The target is the archaeal large ribosomal subunit protein uL1.

Target sequence: MPVDKKELEPFIKEALTKAKKRNFLESVDLAINFKGLDMKKPENRIEADLTLPKQVRRSPKICVIATGDLAVTAKEAGVNLVLGKADLEKFGVNKKEARKVANENDFFIAQADLMPLVGKFLGPSIAPKGKMPKPGTGIVTPGVNINQIIEKLNKIVRINMKKDPIIHVKIGDRDMKEEDLAENAAAVINFVEGKLERGKQNIRSVFIKTTMGEPVKIDIGGSKK

Starting binder sequence: HRRRERRYRILLKVLLESKEYILSLAKKFRKSSKGSSESKELAETLISLSRSFKDFVEYLIAQSDDKKENKKLRKDKKEVLEIRKEAIKRQ

Modelled complex:
Amino acid sequence: MPVDKKELEPFIKEALTKAKKRNFLESVDLAINFKGLDMKKPENRIEADLTLPKQVRRSPKICVIATGDLAVTAKEAGVNLVLGKADLEKFGVNKKEARKVANENDFFIAQADLMPLVGKFLGPSIAPKGKMPKPGTGIVTPGVNINQIIEKLNKIVRINMKKDPIIHVKIGDRDMKEEDLAENAAAVINFVEGKLERGKQNIRSVFIKTTMGEPVKIDIGGSKK
Amino acid sequence: HRRRERRYRILLKVLLESKEYILSLAKKFRKSSKGSSESKELAETLISLSRSFKDFVEYLIAQSDDKKENKKLRKDKKEVLEIRKEAIKRQ
């Protein structure tokens, strides 16, 4: 049976209660450890973007790679960084700057005809982080409404399980309602469960915590129907 | 109508260019010394790019009823996923 948000709310409340007051708004994160998976098999690796039912972030740092009218529109929308063709080509000789851009931006939106250059010059820095622009959300053509794309990105999380059988996912921040955090957590757990051959039997443990808080183990019952 | 078709054709061109780049990286990966830092970086990049390619193909298949083009897209997807499988196995 799917995990219900009501089952998760007490654990989320505990995690928020255990968290010390900080000078910054802490994220709330979900960690899932797995068992019985051969990570050399491609089908056991999960690399996906998942749209959550509630907003996860408030002000994503977005880098837009564009020329012409789209570059102007992106600047008017107030994105974190706008890069053109010449900027991308400079990363060929300045890989440290490419890594800086990769670290300073959460999402990358690219004009379609610039994607080969993005792959070549930014790919080594952003692809391993799961930040390559994707069709439908990050690869765009002229005339796109950039503000609608930004709104979509507020609900998207990256789910990556690669060499190690573990997933770490942001599900929101500590100012969010516990029920909204629980709804997001349930969505992640149910999504991952549906991707795995044995479902819940492949899950070893689930933890929730704020950025610097103590983790709380979530009891989802590995044998539940 | 014409705007949607133009967009689809632009995205098909981007996909083709992405495949060519992935194939070139695969050649470099196969020539690299097993266990080297270069080989590990190439494998990680190939795994990530081939996943992006798969998602891109699936997106384009959903955008069109063109059975001939969709068959070609599925063939391209299969080819790139074999490269992904190779890169994962050698990690």
């Amino acid at each position: 049976m799917p995990v219900d948000k009501k089952e998760l709310e007490p654990f989320i409340k505990e995690a928020l209660t255990k968290a010390k007051k900080r000078n910054f708004l802490e994220s709330v994160d979900l960690a899932i450890n797995f068992k019985g998976l051969d990570m050399k098999k491609p089908e056991n690796r999960i690399e996906a973007d998942l749209t959550l039912p509630k907003q996860v972030r408030r002000s994503p740092k977005i880098c837009v790679i564009a020329t012409g009218d789209l570059a102007v529109t992106a600047k008017e929308a107030g994105v974190n960084l706008v890069l053109g063709k010449a900027d991308l080509e400079k990363f060929g000789v300045n890989k440290k700057e490419a890594r800086k851009v990769a670290n300073e931006n959460d999402f990358f939106i690219a004009q379609a005809d610039l994607m080969p250059l993005v792959g070549k010059f930014l790919g080594p820095s952003i692809a391993p982080k799961g930040k390559m622009p994707k069709p439908g959300t990050g690869i765009v053509t002229p005339g796109v409404n950039i503000n609608q794309i930004i709104e979509k990105l507020n609900k998207i999380v990256r789910i990556n399980m690669k060499k190690d059988p573990i997933i770490h996912v942001k599900i929101g921040d500590r100012d969010m309602k516990e029920e909204d955090l629980a709804e997001n957590a349930a969505a992640v757990i149910n999504f991952v469960e549906g991707k795995l051959e044995r479902g819940k039997q492949n899950i070893r443990s689930v933890f929730i915590k704020t950025t610097m808080g103590e983790p709380v183990k979530i009891d989802i019952g590995g044998s539940k129907k | 109508h014409r705007r949607r078709e133009r967009r689809y054709r632009i995205l098909l061109k981007v996909l083709l260019e992405s495949k060519e780049y992935i194939l070139s990286l695969a050649k470099k990966f196969r020539k690299s010394s097993k266990g080297s830092s270069e080989s590990k970086e190439l494998a990680e990049t190939l795994i990530s790019l081939s996943r992006s390619f798969k998602d891109f193909v699936e997106y384009l298949i959903a955008q069109s009823d063109d059975k001939k083009e969709n068959k070609k897209l599925r063939k391209d997807k299969k080819e790139v996923l074999e490269i992904r499988k190779e890169a994962i196995k050698r990690q």

All structures and outcomes here are computed, so every statement about binding is a prediction rather than a measurement.

The first candidate makes two substitutions in the binder, E44I in helix 2 and I88L in helix 3. The starting design has no reliable modeled placement, so neither old residue has known contacts. The predicted effect is negative. The placement stays uncertain, leaving no contacts to explain why.

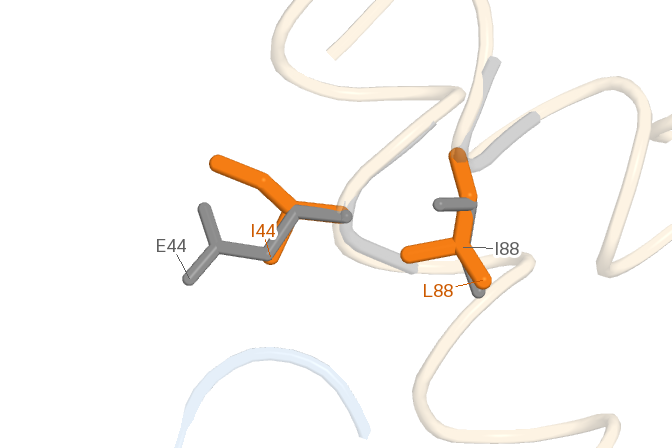
E44I and I88L, with old side chains gray and new ones orange; target residues, blue in these close-ups, are too distant to appear here. Each close-up shows one of several predicted models, with close polar atoms joined by dashes; some don't hold up in repeat predictions, and the text doesn't count them.

Again from the starting design, L11G in helix 1 is paired with I47L in helix 2. The pair is expected to hurt and is not carried forward. It too fails to dock convincingly, so the cause is unclear.

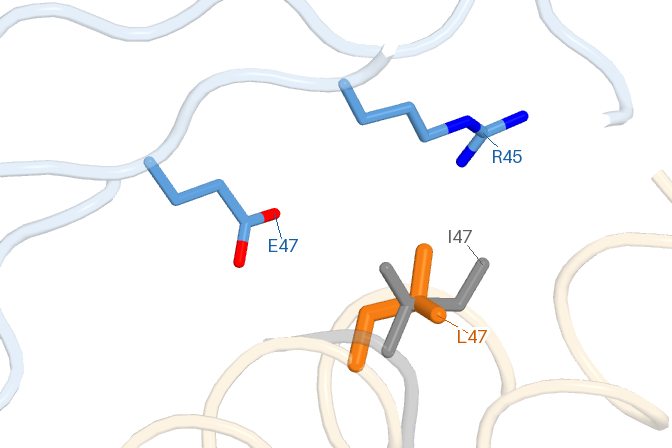
I47L with target residues R45 and E47.

R51L and D55E change two helix 2 residues whose contacts are likewise unknown. This candidate scores above the start and becomes the working design. The binder now has a credible placement, with L51 packed against target E47 and E55 forming a salt bridge to target K134. Glutamate's extra reach may suit that lysine, though neither substitution is tested alone.

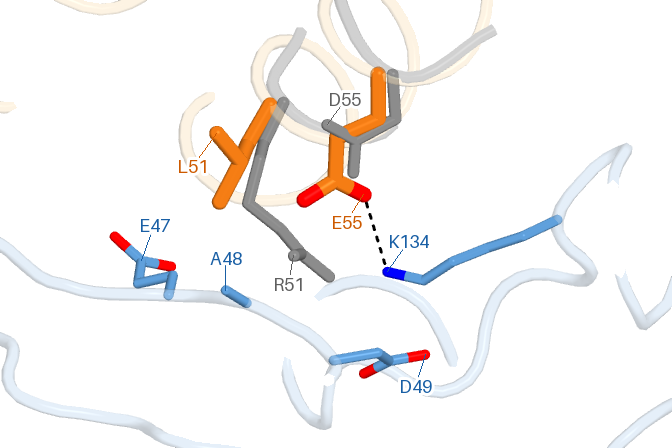
R51L and D55E with target residues E47, A48, D49 and K134.

E41L replaces a helix 2 glutamate that has no consistent contact with the target. It is predicted to be deleterious, and E41 stays. The docking becomes uncertain again, which the contacts do not explain.

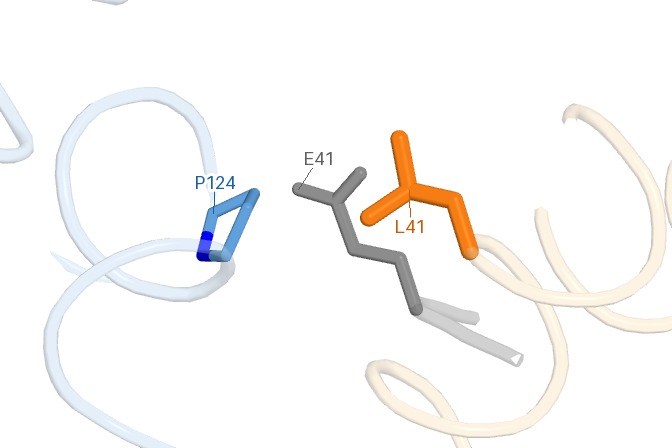
E41L with target residue P124.

The next candidate combines R7Y, F56Y and Y59M. In helix 1, R7 grazes target I139 and T141; in helix 2, F56 rests on target P135 and I139, and Y59 on target P135 and G136. The set scores below the working design and loses its defined placement. This largely nonpolar patch may tolerate neither an added hydroxyl nor the loss of a flat ring, but the effects cannot be separated.

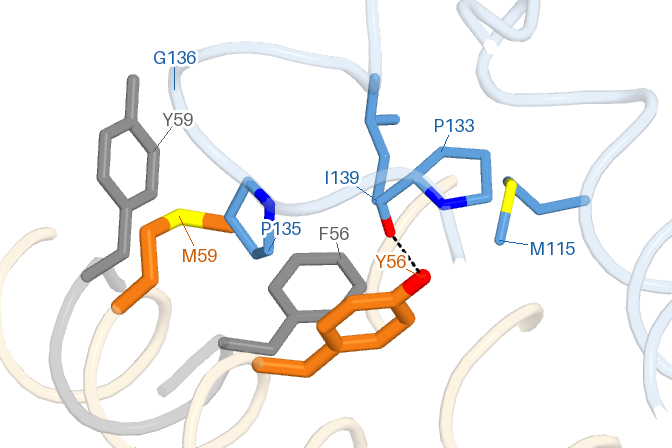
F56Y and Y59M with target residues M115, P133, P135, G136 and I139.

E44K comes together with Q91E. Binder E44 lies against target P128, while Q91, at the binder's C-terminus, hydrogen-bonds to target R45 and leans on target K163. Together they are expected to hurt, and the pair is dropped. With no dependable model of the complex, this result alone cannot assign the blame.

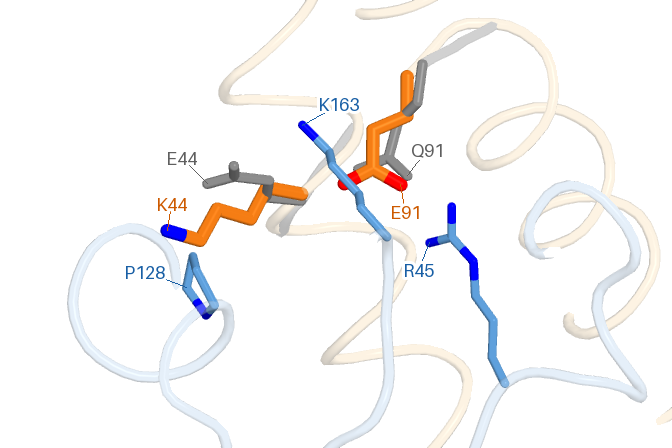
E44K and Q91E with target residues R45, P128 and K163.

L51A is tried with I88L. The binder's L51 sits against target E47, and its I88 against target K40, P42 and R45. The predicted effect is negative, and the placement is no longer clear. Shortening L51 could remove useful packing, and leucine may fit differently from the β-branched I88.

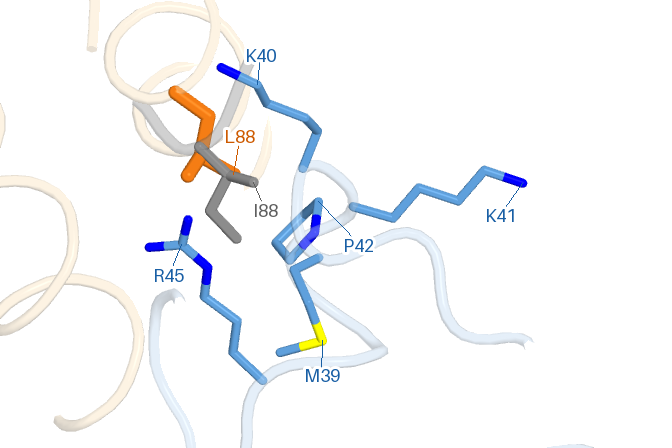
I88L with target residues M39, K40, K41, P42 and R45.

Q91D alone changes the terminal glutamine that touches target R45 and K163. It is predicted to be neutral, so the working design is unchanged. D91 forms salt bridges with both residues, still packs against K163 and adds a backbone hydrogen bond to target K40. Attractive contacts need not give a net gain, perhaps because pairing charges also costs them their surrounding water.

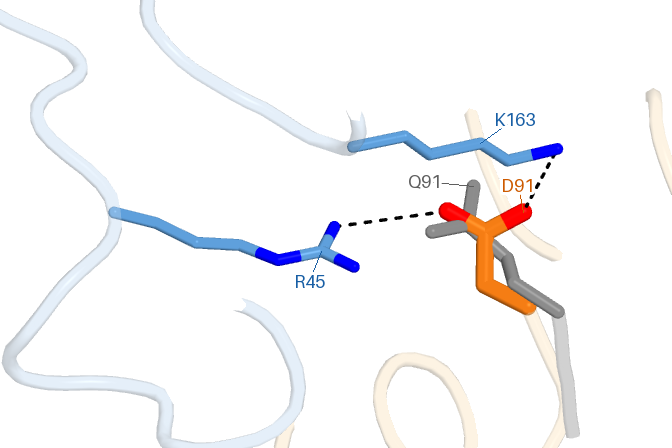
Q91D with target residues R45 and K163.

Q91E alone replaces the same glutamine beside target R45 and K163. This substitution is expected to help and is carried forward. E91 makes the same kinds of contact as D91, so its greater length may let it reach the basic side chains with less strain. The result also points to E44K as the liability in the earlier pair, possibly because it brings positive charge near target K163.

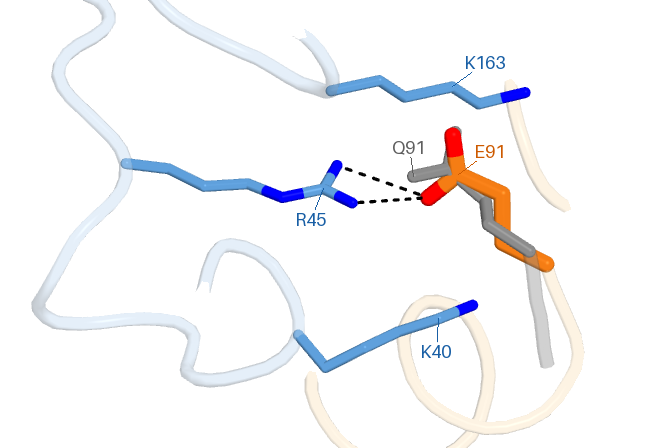
Q91E with target residues K40, R45 and K163.

R3E and E44Y alter residues now at the fringe: R3 in helix 1 brushes target P142 and G143, and E44 brushes target P128. The candidate scores level with the working design and is set aside. E3 has no lasting contact and Y44 only skims target K163, so little seems to be gained or lost.

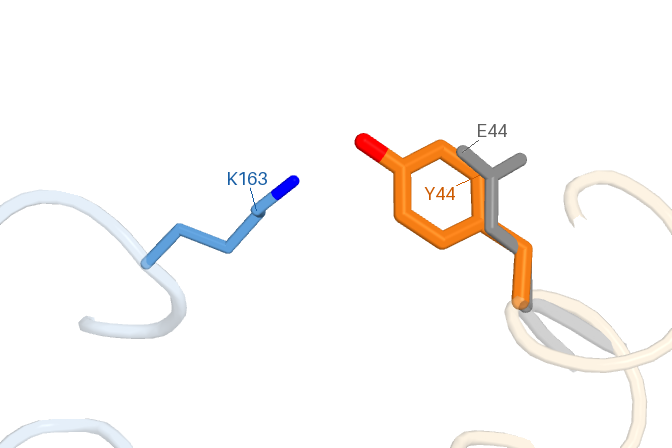
E44Y with target residue K163.

Another candidate joins R3M, L49V and I88V. R3 lightly touches target P142 and G143, L49 in helix 2 packs against target A127 and M132, and I88 against target K40, P42 and R45. The combination is predicted to be deleterious and cannot be docked reliably. Both valines are smaller than the residues they replace, which may leave gaps.

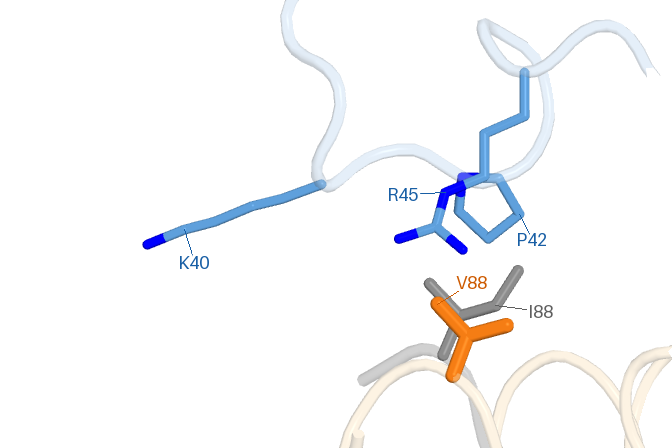
I88V with target residues K40, P42 and R45.

E17G removes a helix 1 side chain that rests on target P116. The predicted effect is positive, and G17 enters the working design. It makes no persistent contact itself. Glycine usually costs helix stability, but here it may spare a charged group an unfavorable position against a nonpolar proline.

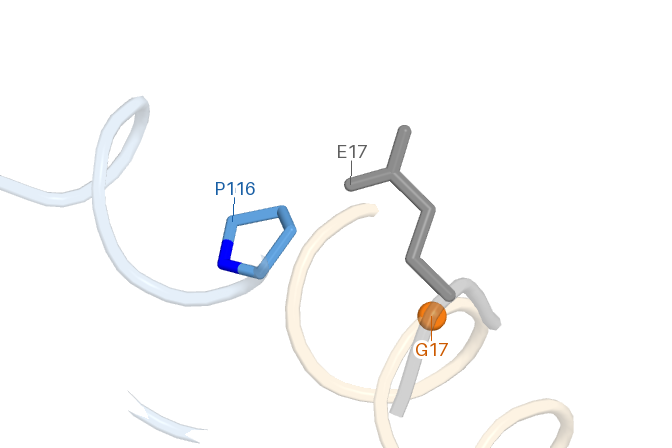
E17G with target residue P116.

S52N enlarges a helix 2 serine that just reaches target M132. No real change is predicted, and the serine stays. N52 extends toward target M132, P133 and K134, apparently touching them too lightly to matter.

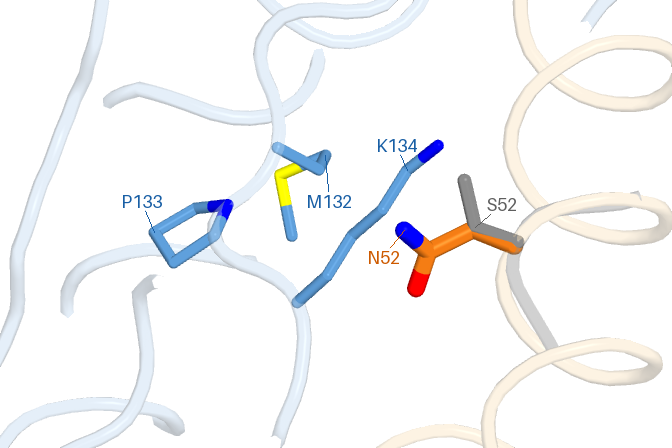
S52N with target residues M132, P133 and K134.

E41Q, L49A and K89L come next. Binder E41 and K89, the latter in helix 3, have no regular target partners, whereas L49 packs against target A127 and M132. This candidate scores far below the working design. Q41 grazes target P124 and L89 grazes target K40, but A49 loses its contacts, and binder S48 trades packing on target A127 for a hydrogen bond to target E47. Losing the leucine's nonpolar bulk is the likeliest cause, consistent with the L49V candidate, although neither isolates it.

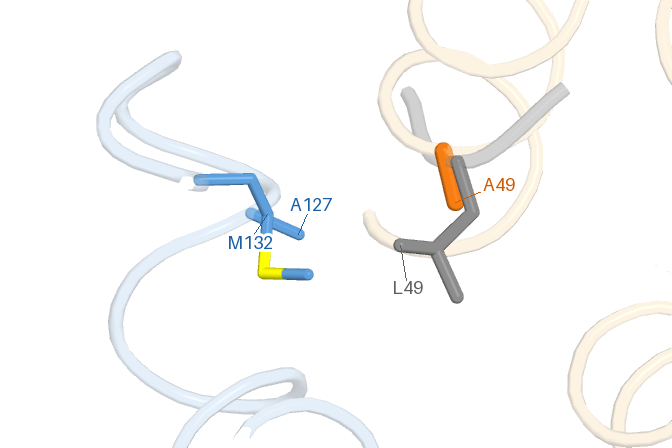
L49A with target residues A127 and M132.

Y21V is paired with T45A. In helix 1, Y21 lies over target G119 and K120 and hydrogen-bonds to the G119 backbone; in helix 2, T45 skims target P124 and P128. The pair is expected to hurt and is discarded. V21 keeps the packing and A45 settles on target P124, but the hydrogen bond disappears and binder I10 leaves target T141. The tyrosine's reach and hydroxyl may help position helix 1.

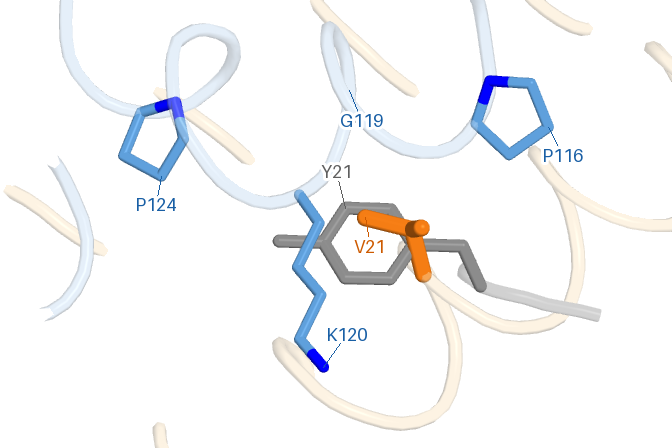
Y21V with target residues P116, G119, K120 and P124.

A further candidate makes R7K, V14G and S52N. R7 brushes target G136 and T141, V14 in helix 1 packs against target A112 and M115, and S52 lightly touches target M132. The trio is predicted to be beneficial and becomes the working design. K7 packs on target T141, G14 only grazes target A112, D113 and P116, and N52 packs on target M132 while hydrogen-bonding to the target's P133 backbone. Binder E55 gains target P135, while binder F56 loses it and binder L11 loses target I139. Since S52N alone was neutral, the helix 1 changes may let the binder shift so that the asparagine can engage.

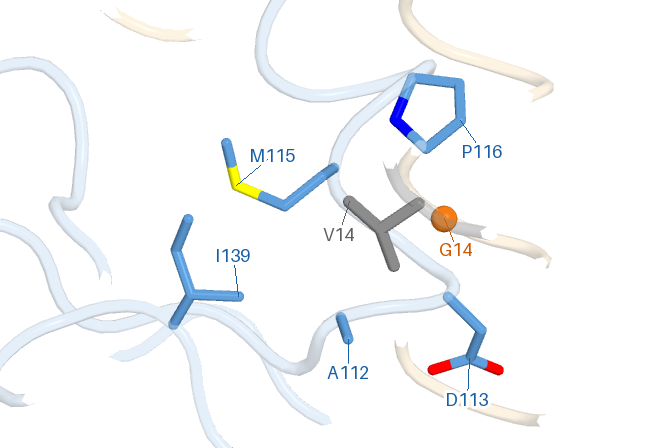
V14G with target residues A112, D113, M115, P116 and I139.

L11Y accompanies S32T. L11 contacts target A112 and T141, while S32 sits in a binder loop with no steady partner. The candidate scores above the working design, and both substitutions are kept. Y11 spreads across target A112, I139, V140 and T141, and binder I10 picks up target D113. T32 remains out of contact, so the ring's broader coverage is the more plausible explanation.

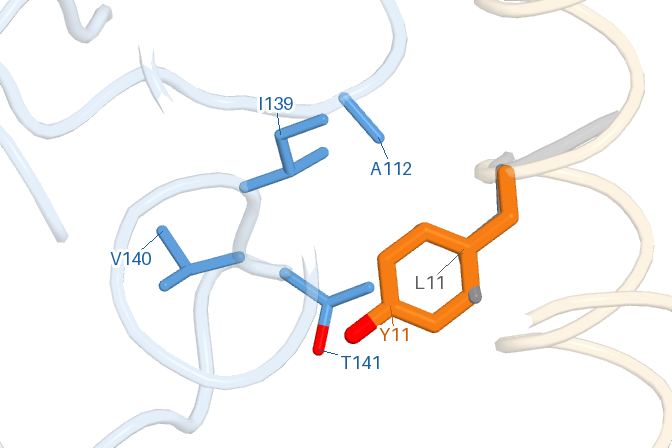
L11Y with target residues A112, I139, V140 and T141.

S48G is combined with K72E. In helix 2, S48 packs against target A127 and hydrogen-bonds to its backbone; K72 in helix 3 makes no sustained contact. The predicted effect is positive, and both are carried forward. G48 only brushes A127 and E72 has no partner, but binder T45, L49 and Y59 gain packing on target P124, A127 and G136, respectively, while binder I10 loses target D113. Removing the serine may let helix 2 sit closer, though the charge reversal could also contribute.

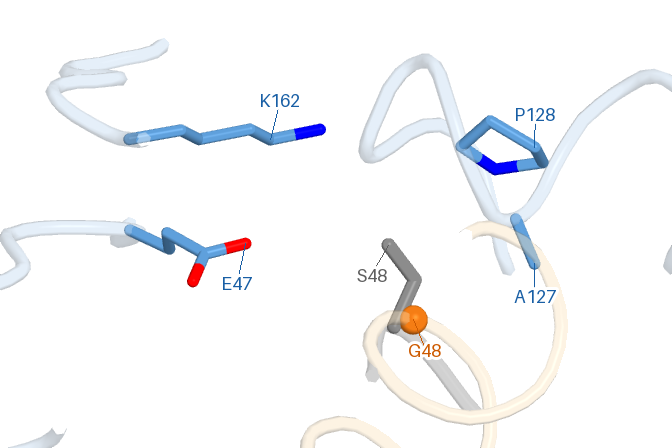
S48G with target residues E47, A127, P128 and K162.

This is the best design overall. It scores far above the start and has a confidently predicted interface.

Final binder sequence: HRRRERKYRIYLKGLLGSKEYILSLAKKFRKTSKGSSESKELAETLIGLSLNFKEFVEYLIAQSDDKKENKELRKDKKEVLEIRKEAIKRE

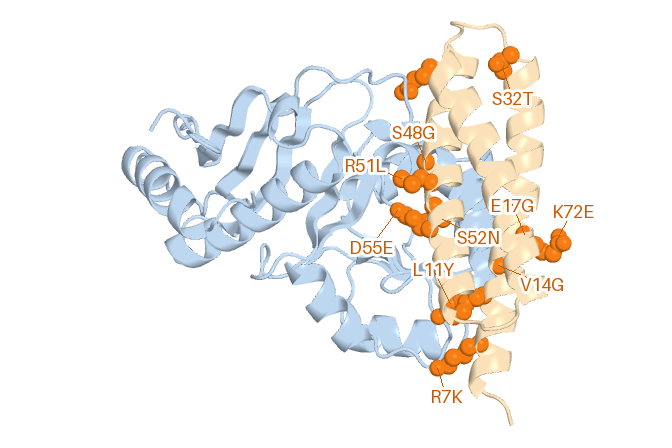
The final complex, with the target pale blue, the binder pale orange and side chains that differ from the start as orange spheres.

The predictions favor a binder that lays nonpolar and aromatic side chains across this target's proline-rich surface. On binder helix 1, Y11 covers target A112 and I139 to T141, K7 and I10 meet target T141, and Y21 covers target G119 and K120. On helix 2, L49 fits target A127 and M132, L51 rests on target E47, and F56 and Y59 cover target P135, G136 and I139. On helix 3, I88 packs against target P42 and R45.

Around this packing, the models favor complementary polar groups: binder E55 for target K134, E91 for target R45 and K163, R84 for target E47, and N52 for the target's P133 backbone. Glycine appears to suit binder positions 14, 17 and 48, perhaps by permitting a closer approach, although only position 17 is tested alone.

The predictions argue against leucine at binder position 41, lysine at 44 and, on the evidence of combined substitutions only, shrinking Y21, L49 or L51 or replacing F56, Y59 or I88.